# Minibinder design against a Streptomyces P10 family protein

The target was a nucleopolyhedrovirus P10 family protein from Streptomyces, possibly a single domain of it.

Target sequence: MTADVWSTEVRRRLALGRLLPLGEAEDGAWVTERAAGAVLRAACASVQGLAVTSLRLALADPAAAGVPAVPPPPSGLPPGDVGAVVEVAVWGSGRPRADEVRGAMLAASSARLGLRLTRVDIRVTTLLDAPAPPTPPPPPPGARPGPPLAVPGVAFLTAELGVLPGCVEVGVSAGYRVVEVVRGVRGVVGGGVAVLVTWVG

Starting minibinder, 77 residues: MKALNFPVLVKNEDGEYELMDVPFAGSSEDALLNSAVQFALDYDLPIDLDGVEVIDVSDEELARKRAEFERRRAAAQ

Co-folded model of the target and the binder:
């Protein structure tokens, strides 16, 4: 791998962010920070006068983290509650609506993801004269064939995190709750396999 | 051994940035990348991502470089 290829690959993987535990320890599943973040950011699109400019996701209490039911992927965070640190830009009357961001993220986390989001820390860091332009969602990655494609809600198989032994990596279609799709995938791949979600429509 | 080297910008005593090499080893290219990216996600200071490269290092040299980085990081706090 040449220096350009290495730096490009590092940048690409940095864009995926942390590998967060999804659902319960029994689920043996993870979602990338970018994929979860895209869902949470989209949920905030209806909050008037406010745009999310930074969203970081991490374990809320690393000391309380549990043990996953499958061997974890490299850099997979252990099972536990997730916390969000959110920076927002506001214009017009957007400042008092920061609490609506918390509500939108918590609701989307439960309804769309099944991510155990238990803390949302919001900071207003930027004041704007006019609305911020929207942040486009990440594009879907290249697709790969395989048996989990038969599971409802699996949009494609992929390898954004590389070829990792004992792991299967999927994108999840819009209109599905991610943790339920993962449970469907577990039914096909069996125990001992980590299920990684790197894209959510 | 093969290691993925991150050139990290660290402030010296004069307040100027200088490059420091922080290498990561792994059992495969993908494991190495994932471990190194986890470091980059946790590091809150500039990294020269265009300078990331694979290097040949001994276990002793890798440990020495990692220890030096941690020593400089602790001194900066």
């Amino acid at each position: 791998m040449t220096a350009d290829v290495w730096s490009t690959e590092v940048r690409r993987r940095l864009a995926l962010g942390r590998l967060l535990p999804l659902g319960e320890a029994e689920d043996g599943a993870w979602v990338t920070e970018r994929a979860a973040g895209a869902v949470l950011r989209a949920a905030c699109a209806s909050v008037q006068g406010l745009a999310v400019t930074s969203l970081r996701l991490a374990l809320a209490d690393p000391a309380a983290a549990g043990v996953p039911a499958v061997p974890p992927p490299p850099s997979g965070l252990p099972p536990g509650d997730v916390g969000a640190v959110v920076e927002v830009a506001v214009w017009g009357s957007g400042r008092p609506r920061a609490d609506e961001v918390r509500g939108a993220m918590l609701a989307a986390s439960s309804a769309r993801l099944g991510l155990r989001l238990t803390r949302v820390d919001i900071r207003v860091t930027t004041l704007l004269d006019a609305p911020a332009p929207p942040t486009p969602p990440p594009p879907p990655p290249g697709a790969r064939p395989g048996p989990p494609l038969a599971v409802p809600g699996v949009a494609f198989l992929t390898a954004e995190l590389g070829v990792l032994p004992g792991c299967v990596e999927v994108g999840v279609s819009a209109g599905y709750r991610v943790v339920e799709v993962v449970r469907g995938v577990r039914g096909v791949v069996g125990g001992g396999v980590a299920v990684l979600v790197t894209w959510v429509g | 051994m093969k290691a993925l080297n991150f050139p990290v910008l660290v402030k010296n005593e004069d307040g100027e940035y200088e490059l420091m090499d922080v290498p990561f080893a792994g059992s495969s290219e993908d494991a190495l990348l994932n471990s190194a990216v986890q470091f980059a996600l946790d590091y809150d200071l500039p990294i020269d991502l265009d300078g990331v490269e694979v290097i040949d290092v001994s276990d002793e040299e890798l440990a020495r470089k990692r220890a030096e980085f941690e020593r400089r990081r602790a001194a900066a706090q």

The site centred on a target helix carrying Trp6, Val10, Arg11, Arg13 and Leu14, flanked by loops that included Met1, Pro74, Ser75 and Leu161 to Val163. The starting binder met it with its first helix, two strands and a loop. All structures and binding effects described here were computed, and none was measured.

In each round, a script made one or more swaps in the incumbent, the best design up to that point.

## 1. L33I

Predicted affinity for the target after L33I was essentially unchanged. Leu33, on the binder's first helix, lay against target Trp6, Glu9 and Arg13, and isoleucine reached the same residues. Binder Leu41 also gained a backbone hydrogen bond to target Arg18. The two side chains are equally large and hydrophobic, which probably made them interchangeable here. The swap was not kept.

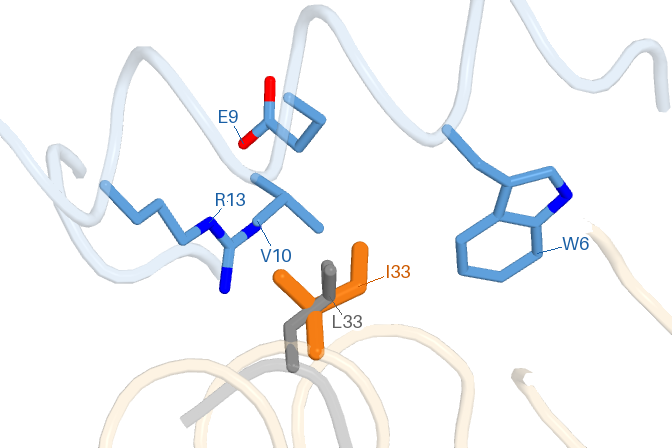
L33I beside target Trp6, Glu9, Val10 and Arg13, with the old side chain in gray, the new one in orange and target residues in blue. Dashes in these pictures mark polar contacts in a single prediction; a bond that most other predictions lack is treated as absent in the text.

## 2. L4Y

With L4Y, the binder was predicted to underperform the incumbent. Position 4, on the binder's first strand, touched target Trp6 as either leucine or tyrosine, but its surroundings shifted. Binder Phe6 moved from target Val10 to Trp6, binder Leu49 moved from Leu14 to Val10, and binder Val52 replaced Val54 against Trp6. The larger ring may have unsettled the packing in this background, and Leu4 stayed.

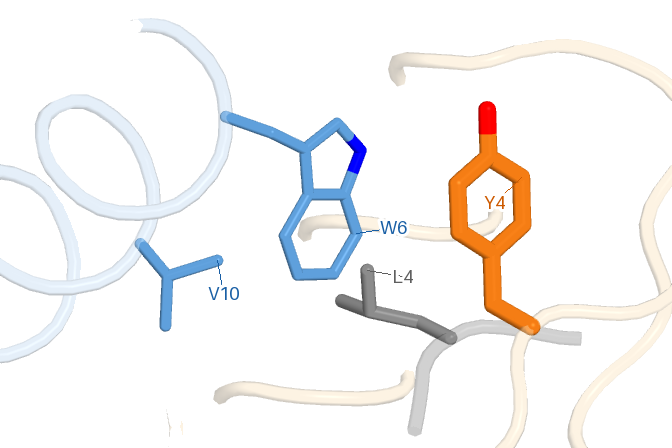
L4Y with target Trp6 and Val10.

## 3. E29M

After E29M, the binder was expected to hold the target about as tightly as the incumbent did. Glu29, on the first helix, had rested against target Met1 and Trp6, while methionine kept only Trp6. Binder Asn34 picked up target Leu161, but the salt bridge between binder Asp50 and target Arg11 disappeared, among other shifts. Gains and losses may have cancelled, and the swap was dropped.

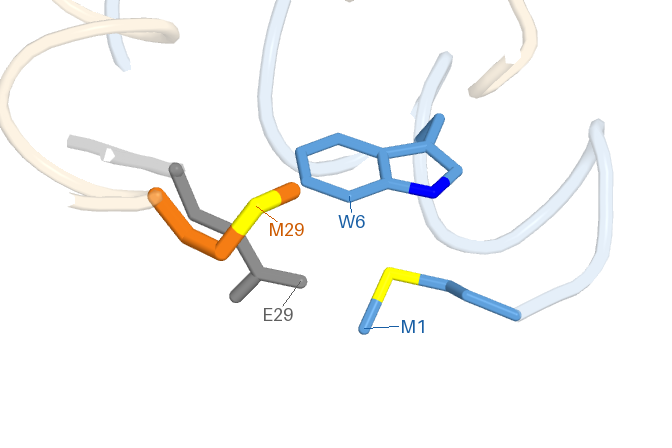
E29M with target Met1 and Trp6.

## 4. N34I, Q38R, L41A and L49S

Together, N34I, Q38R, L41A and L49S gave far worse predicted binding than the incumbent. The variant could not be placed reliably on the target, so only the old contacts offered clues. Binder Asn34 had hydrogen-bonded to target Arg13, Gln38 had touched Ser75, and Leu41 and Leu49 had both covered Leu14.

The set removed a polar partner, shrank two hydrophobic side chains and added positive charge near an arginine-rich surface. Any of these could have hurt, and none was isolated. The incumbent stood.

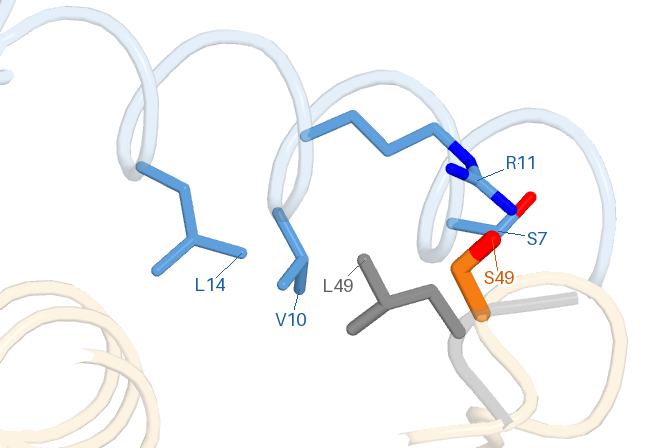
L49S near target Ser7, Val10, Arg11 and Leu14, with the variant laid onto the earlier design's pose.

## 5. D30N

Compared with the incumbent, the binder carrying D30N showed a gain in predicted affinity. Asp30, on the first helix, had formed a salt bridge with target Arg13 and a hydrogen bond to the backbone of Val163. Asparagine still hydrogen-bonded to Arg13 and touched Gly162, and its backbone partners became Leu161 and Gly162.

An amide can both donate and accept hydrogen bonds, whereas a carboxylate only accepts them. That versatility plausibly suited the target loop well enough to outweigh the lost charge pair. This variant became the incumbent.

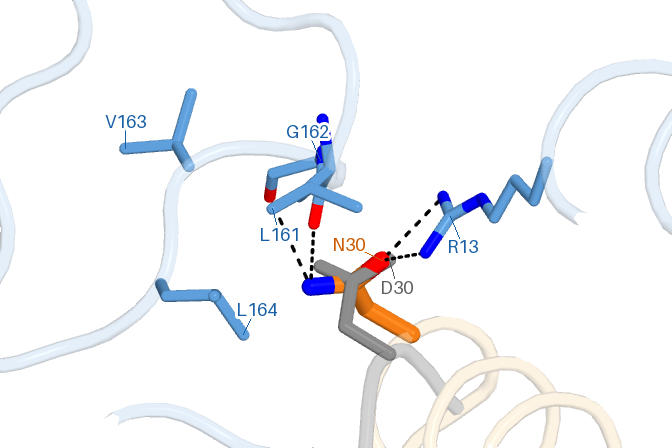
D30N with target Arg13 and the loop from Leu161 to Leu164.

## 6. L49M

The swap L49M roughly matched the incumbent in predicted binding. Leu49, in a binder loop, had lain against target Arg11 and Leu14, with a backbone hydrogen bond to Ser7. Methionine kept Arg11 and reached Val10 but gave up Leu14 and the hydrogen bond. One flexible hydrophobic side chain apparently served as well as another, and Leu49 remained.

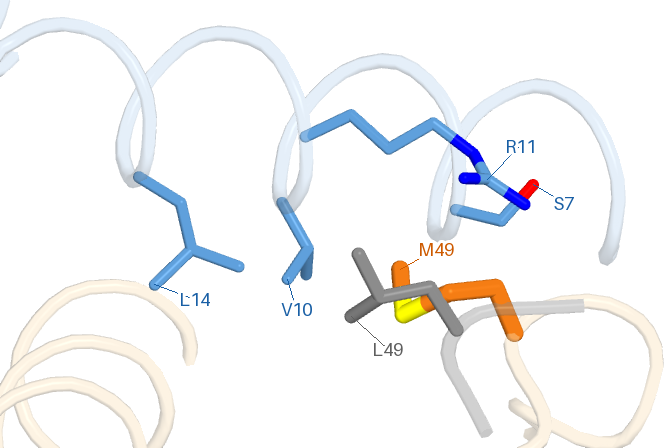
L49M with target Ser7, Val10, Arg11 and Leu14.

## 7. F6R

Modelled affinity after F6R was reduced. Phe6, on the binder's first strand, had touched target Val10, whereas arginine found no lasting partner on the target. Binder Leu49 also slid from target Arg11 and Leu14 to Val10, and binder Glu29 lost target Trp6. A charged side chain may have fitted poorly beside this hydrophobic patch and disturbed its neighbours. The swap was discarded.

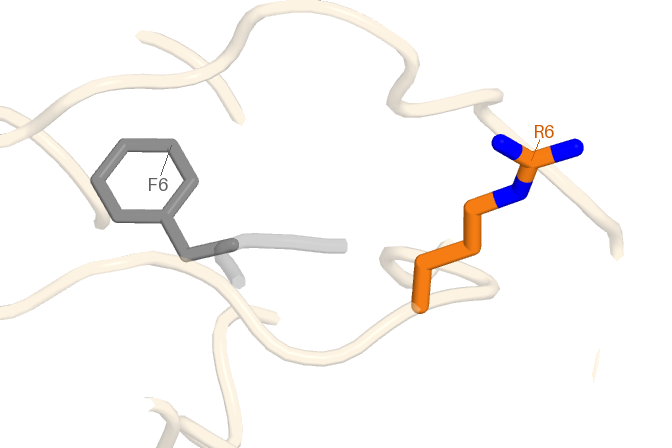
F6R, with the old binder laid onto the new pose and no target residue near enough to be drawn.

## 8. V37L

With V37L, the binder was predicted to underperform the incumbent by a wide margin. Val37, on the first helix, had nestled among target Val10, Arg13 and Leu14. With leucine there, no dependable bound arrangement emerged. The likely reason was a space too snug for a longer side chain, so valine stayed.

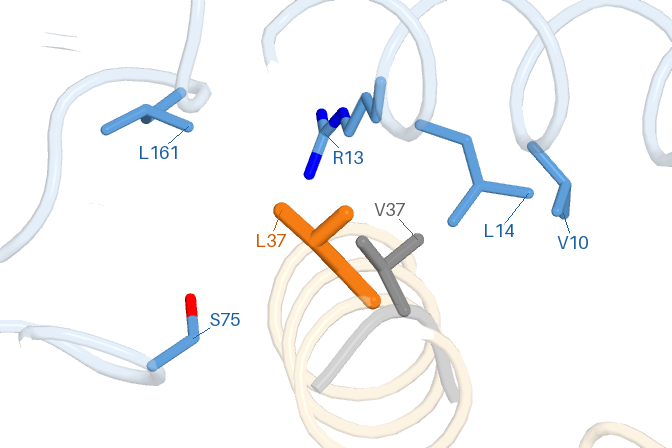
V37L with target Val10, Arg13, Leu14, Ser75 and Leu161.

## 9. A40M

After A40M, the binder's computed hold on the target was about as tight as the incumbent's. Ala40, further along the same helix, had only grazed target Leu14. Methionine reached both Val10 and Leu14, but binder Leu49 lost its own contact with Leu14. The longer side chain seemed to take over surface that was already covered, and it was not carried forward.

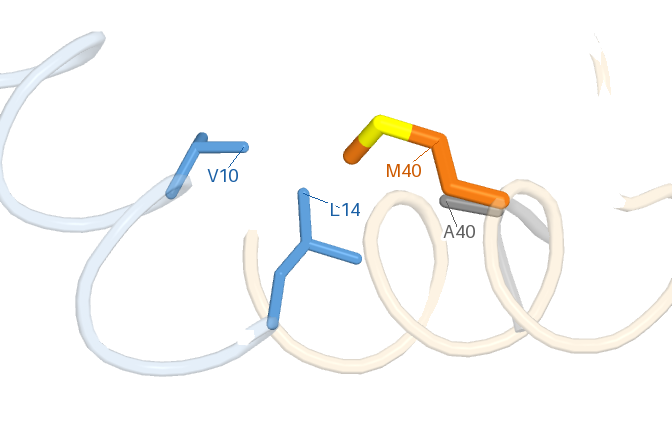
A40M with target Val10 and Leu14.

## 10. F6R, L32E, N34R and V52G

The combination of F6R, L32E, N34R and V52G was predicted to bind far worse than the incumbent. Its position on the target was too uncertain to read new contacts. Previously, binder Phe6 had touched target Val10, Leu32 had lain against Trp6, Asn34 had hydrogen-bonded to Arg13, and Val52 had brushed Ala3 and Val10.

F6R had already been unfavourable alone. An arginine at position 34 might also have repelled target Arg13, and the other swaps removed hydrophobic surface. Their shares could not be separated, and none was kept.

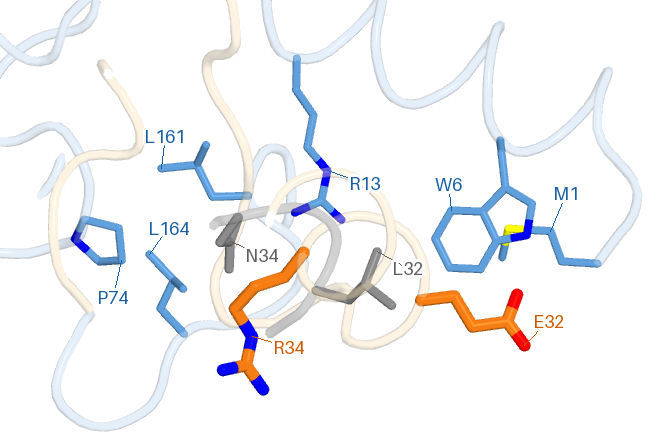
N34R and L32E near target Met1, Trp6, Arg13, Pro74, Leu161 and Leu164, with the variant laid onto the earlier design's pose.

## 11. N30S, N34V, L49F and D50S

Relative to the incumbent, the binder carrying N30S, N34V, L49F and D50S showed a large loss of predicted affinity. Binder Ser30 lost the asparagine's hydrogen bonds to target Arg13, Leu161 and Gly162. Val34 still touched target Pro74 but could not hydrogen-bond to Arg13, and Ser50 lost the salt bridge to Arg11. Phe49 lay against target Ser7, Val10 and Arg11, leaving Leu14.

The combined loss of polar partners for the target's arginines was a plausible cause, though no single swap could be blamed. The incumbent was unchanged.

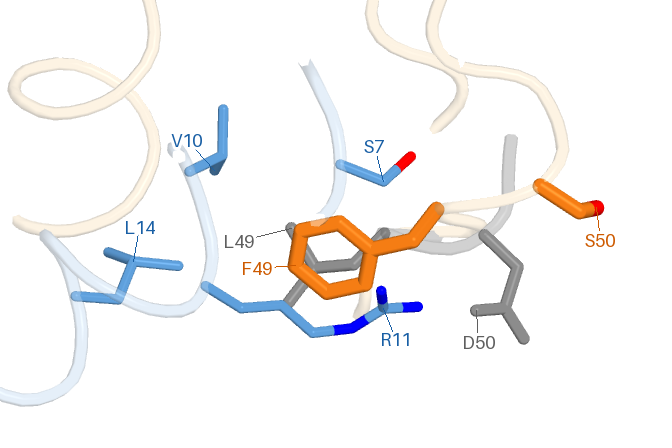
L49F and D50S with target Ser7, Val10, Arg11 and Leu14.

## 12. L33A

The swap L33A fell far short of the incumbent in modelled binding. Binder Leu33 had spanned target Trp6, Glu9 and Arg13, and the alanine variant had no trustworthy placement. Since isoleucine had been tolerated, the position probably needed hydrophobic bulk that a methyl group could not supply. The swap was dropped.

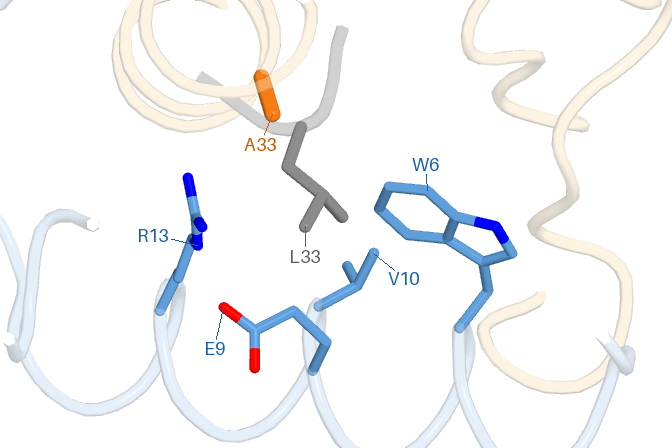
L33A with target Trp6, Glu9, Val10 and Arg13.

## 13. L4Y, L32K, L33I and I47V

Predicted affinity after L4Y, L32K, L33I and I47V was improved. Binder Tyr4 kept target Trp6 and added a hydrogen bond to the backbone of Met1. Ile33 extended the leucine's contacts to target Met1 and Val10. Lys32 only skimmed Trp6, while Val47, in a loop, came lightly against Leu14. Binder Phe6 and Ala36 gained contact with Trp6 as Glu29 and Val54 lost it.

On the starting design, L4Y alone had been unfavourable and L33I neutral. Their effects may therefore have depended on the other swaps or on Asn30, and the gain could be credited only to the set. All four entered the new incumbent.

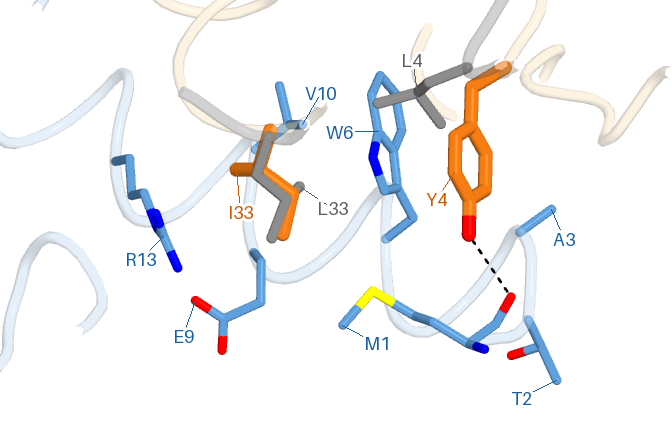
L33I and L4Y with target Met1, Thr2, Ala3, Trp6, Glu9, Val10 and Arg13.

## 14. F6L

With F6L, the binder was predicted to outperform the incumbent. Binder Phe6 had touched target Trp6 and Val10, and leucine made no persistent contact with the target. The gains appeared nearby: binder Lys2 hydrogen-bonded to the backbone of target Met1, Tyr4 reached Ala3, and Phe24 met Trp6.

Arginine had also lost contact here, in an earlier background, with the opposite outcome, so direct contact did not explain the results. A smaller side chain that remained hydrophobic may have let its neighbours settle closer. This variant became the incumbent.

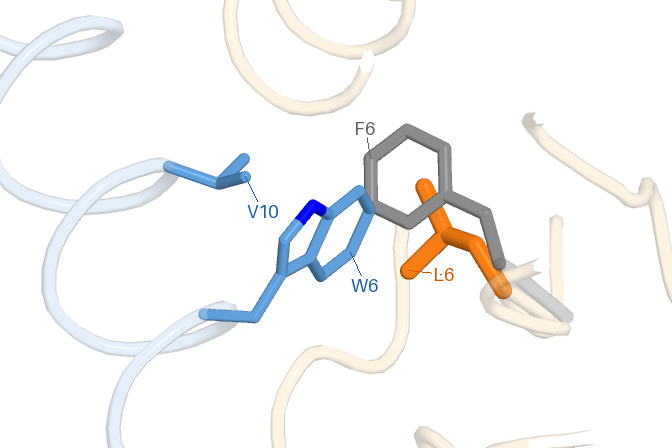
F6L with target Trp6 and Val10.

## 15. V37I

After V37I, the binder was expected to hold the target more loosely than the incumbent did. Isoleucine touched target Val10, Arg13 and Leu14 just as valine had, but binder Asn30 and Asn34 both lost their hydrogen bonds to the backbone of target Leu161. The extra carbon may have nudged the binder's helix away from that loop, consistent with the snug fit suggested by V37L. Valine was retained.

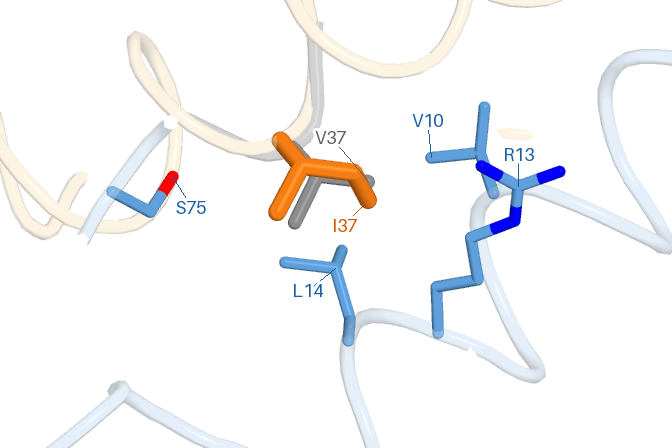
V37I with target Val10, Arg13, Leu14 and Ser75.

## The best design

The best design came from round 14 and carried L4Y, F6L, D30N, L32K, L33I and I47V. It was predicted to bind far better than the start, with a confidently modelled interface.

Final sequence: MKAYNLPVLVKNEDGEYELMDVPFAGSSENAKINSAVQFALDYDLPVDLDGVEVIDVSDEELARKRAEFERRRAAAQ

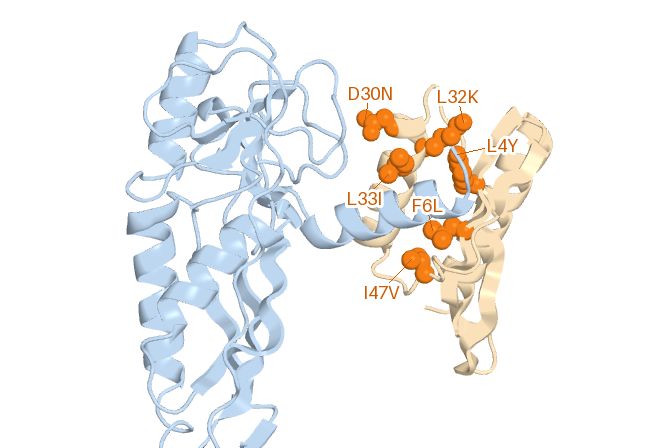
The whole final complex, with the target in pale blue, the binder in pale orange and side chains that differ from the start as orange spheres.

## What the predictions favoured

The predictions favoured close hydrophobic cover of target Trp6, Val10 and Leu14. Binder position 33 needed the bulk of leucine or isoleucine, while position 37 did best with valine. Tyr4, Phe24 and Ala36 helped surround Trp6, though tyrosine appeared in an improved design only alongside other swaps. Ala40 and Leu41 covered Leu14, and position 49 accepted leucine or methionine. At position 6, leucine was preferred to phenylalanine in the late background.

Around this patch, the favoured design gave the target's arginines polar partners. Binder Asn30 and Asn34 linked target Arg13 to the backbone of Leu161, and binder Asp50 paired with target Arg11. Only at position 30 was this choice tested alone, and there the amide beat the acid.

The predictions argued against enlarging Val37, trimming position 33 to alanine, putting arginine at position 6, or removing several polar or hydrophobic contacts at once. Methionine at position 29 or 40 brought no computed benefit.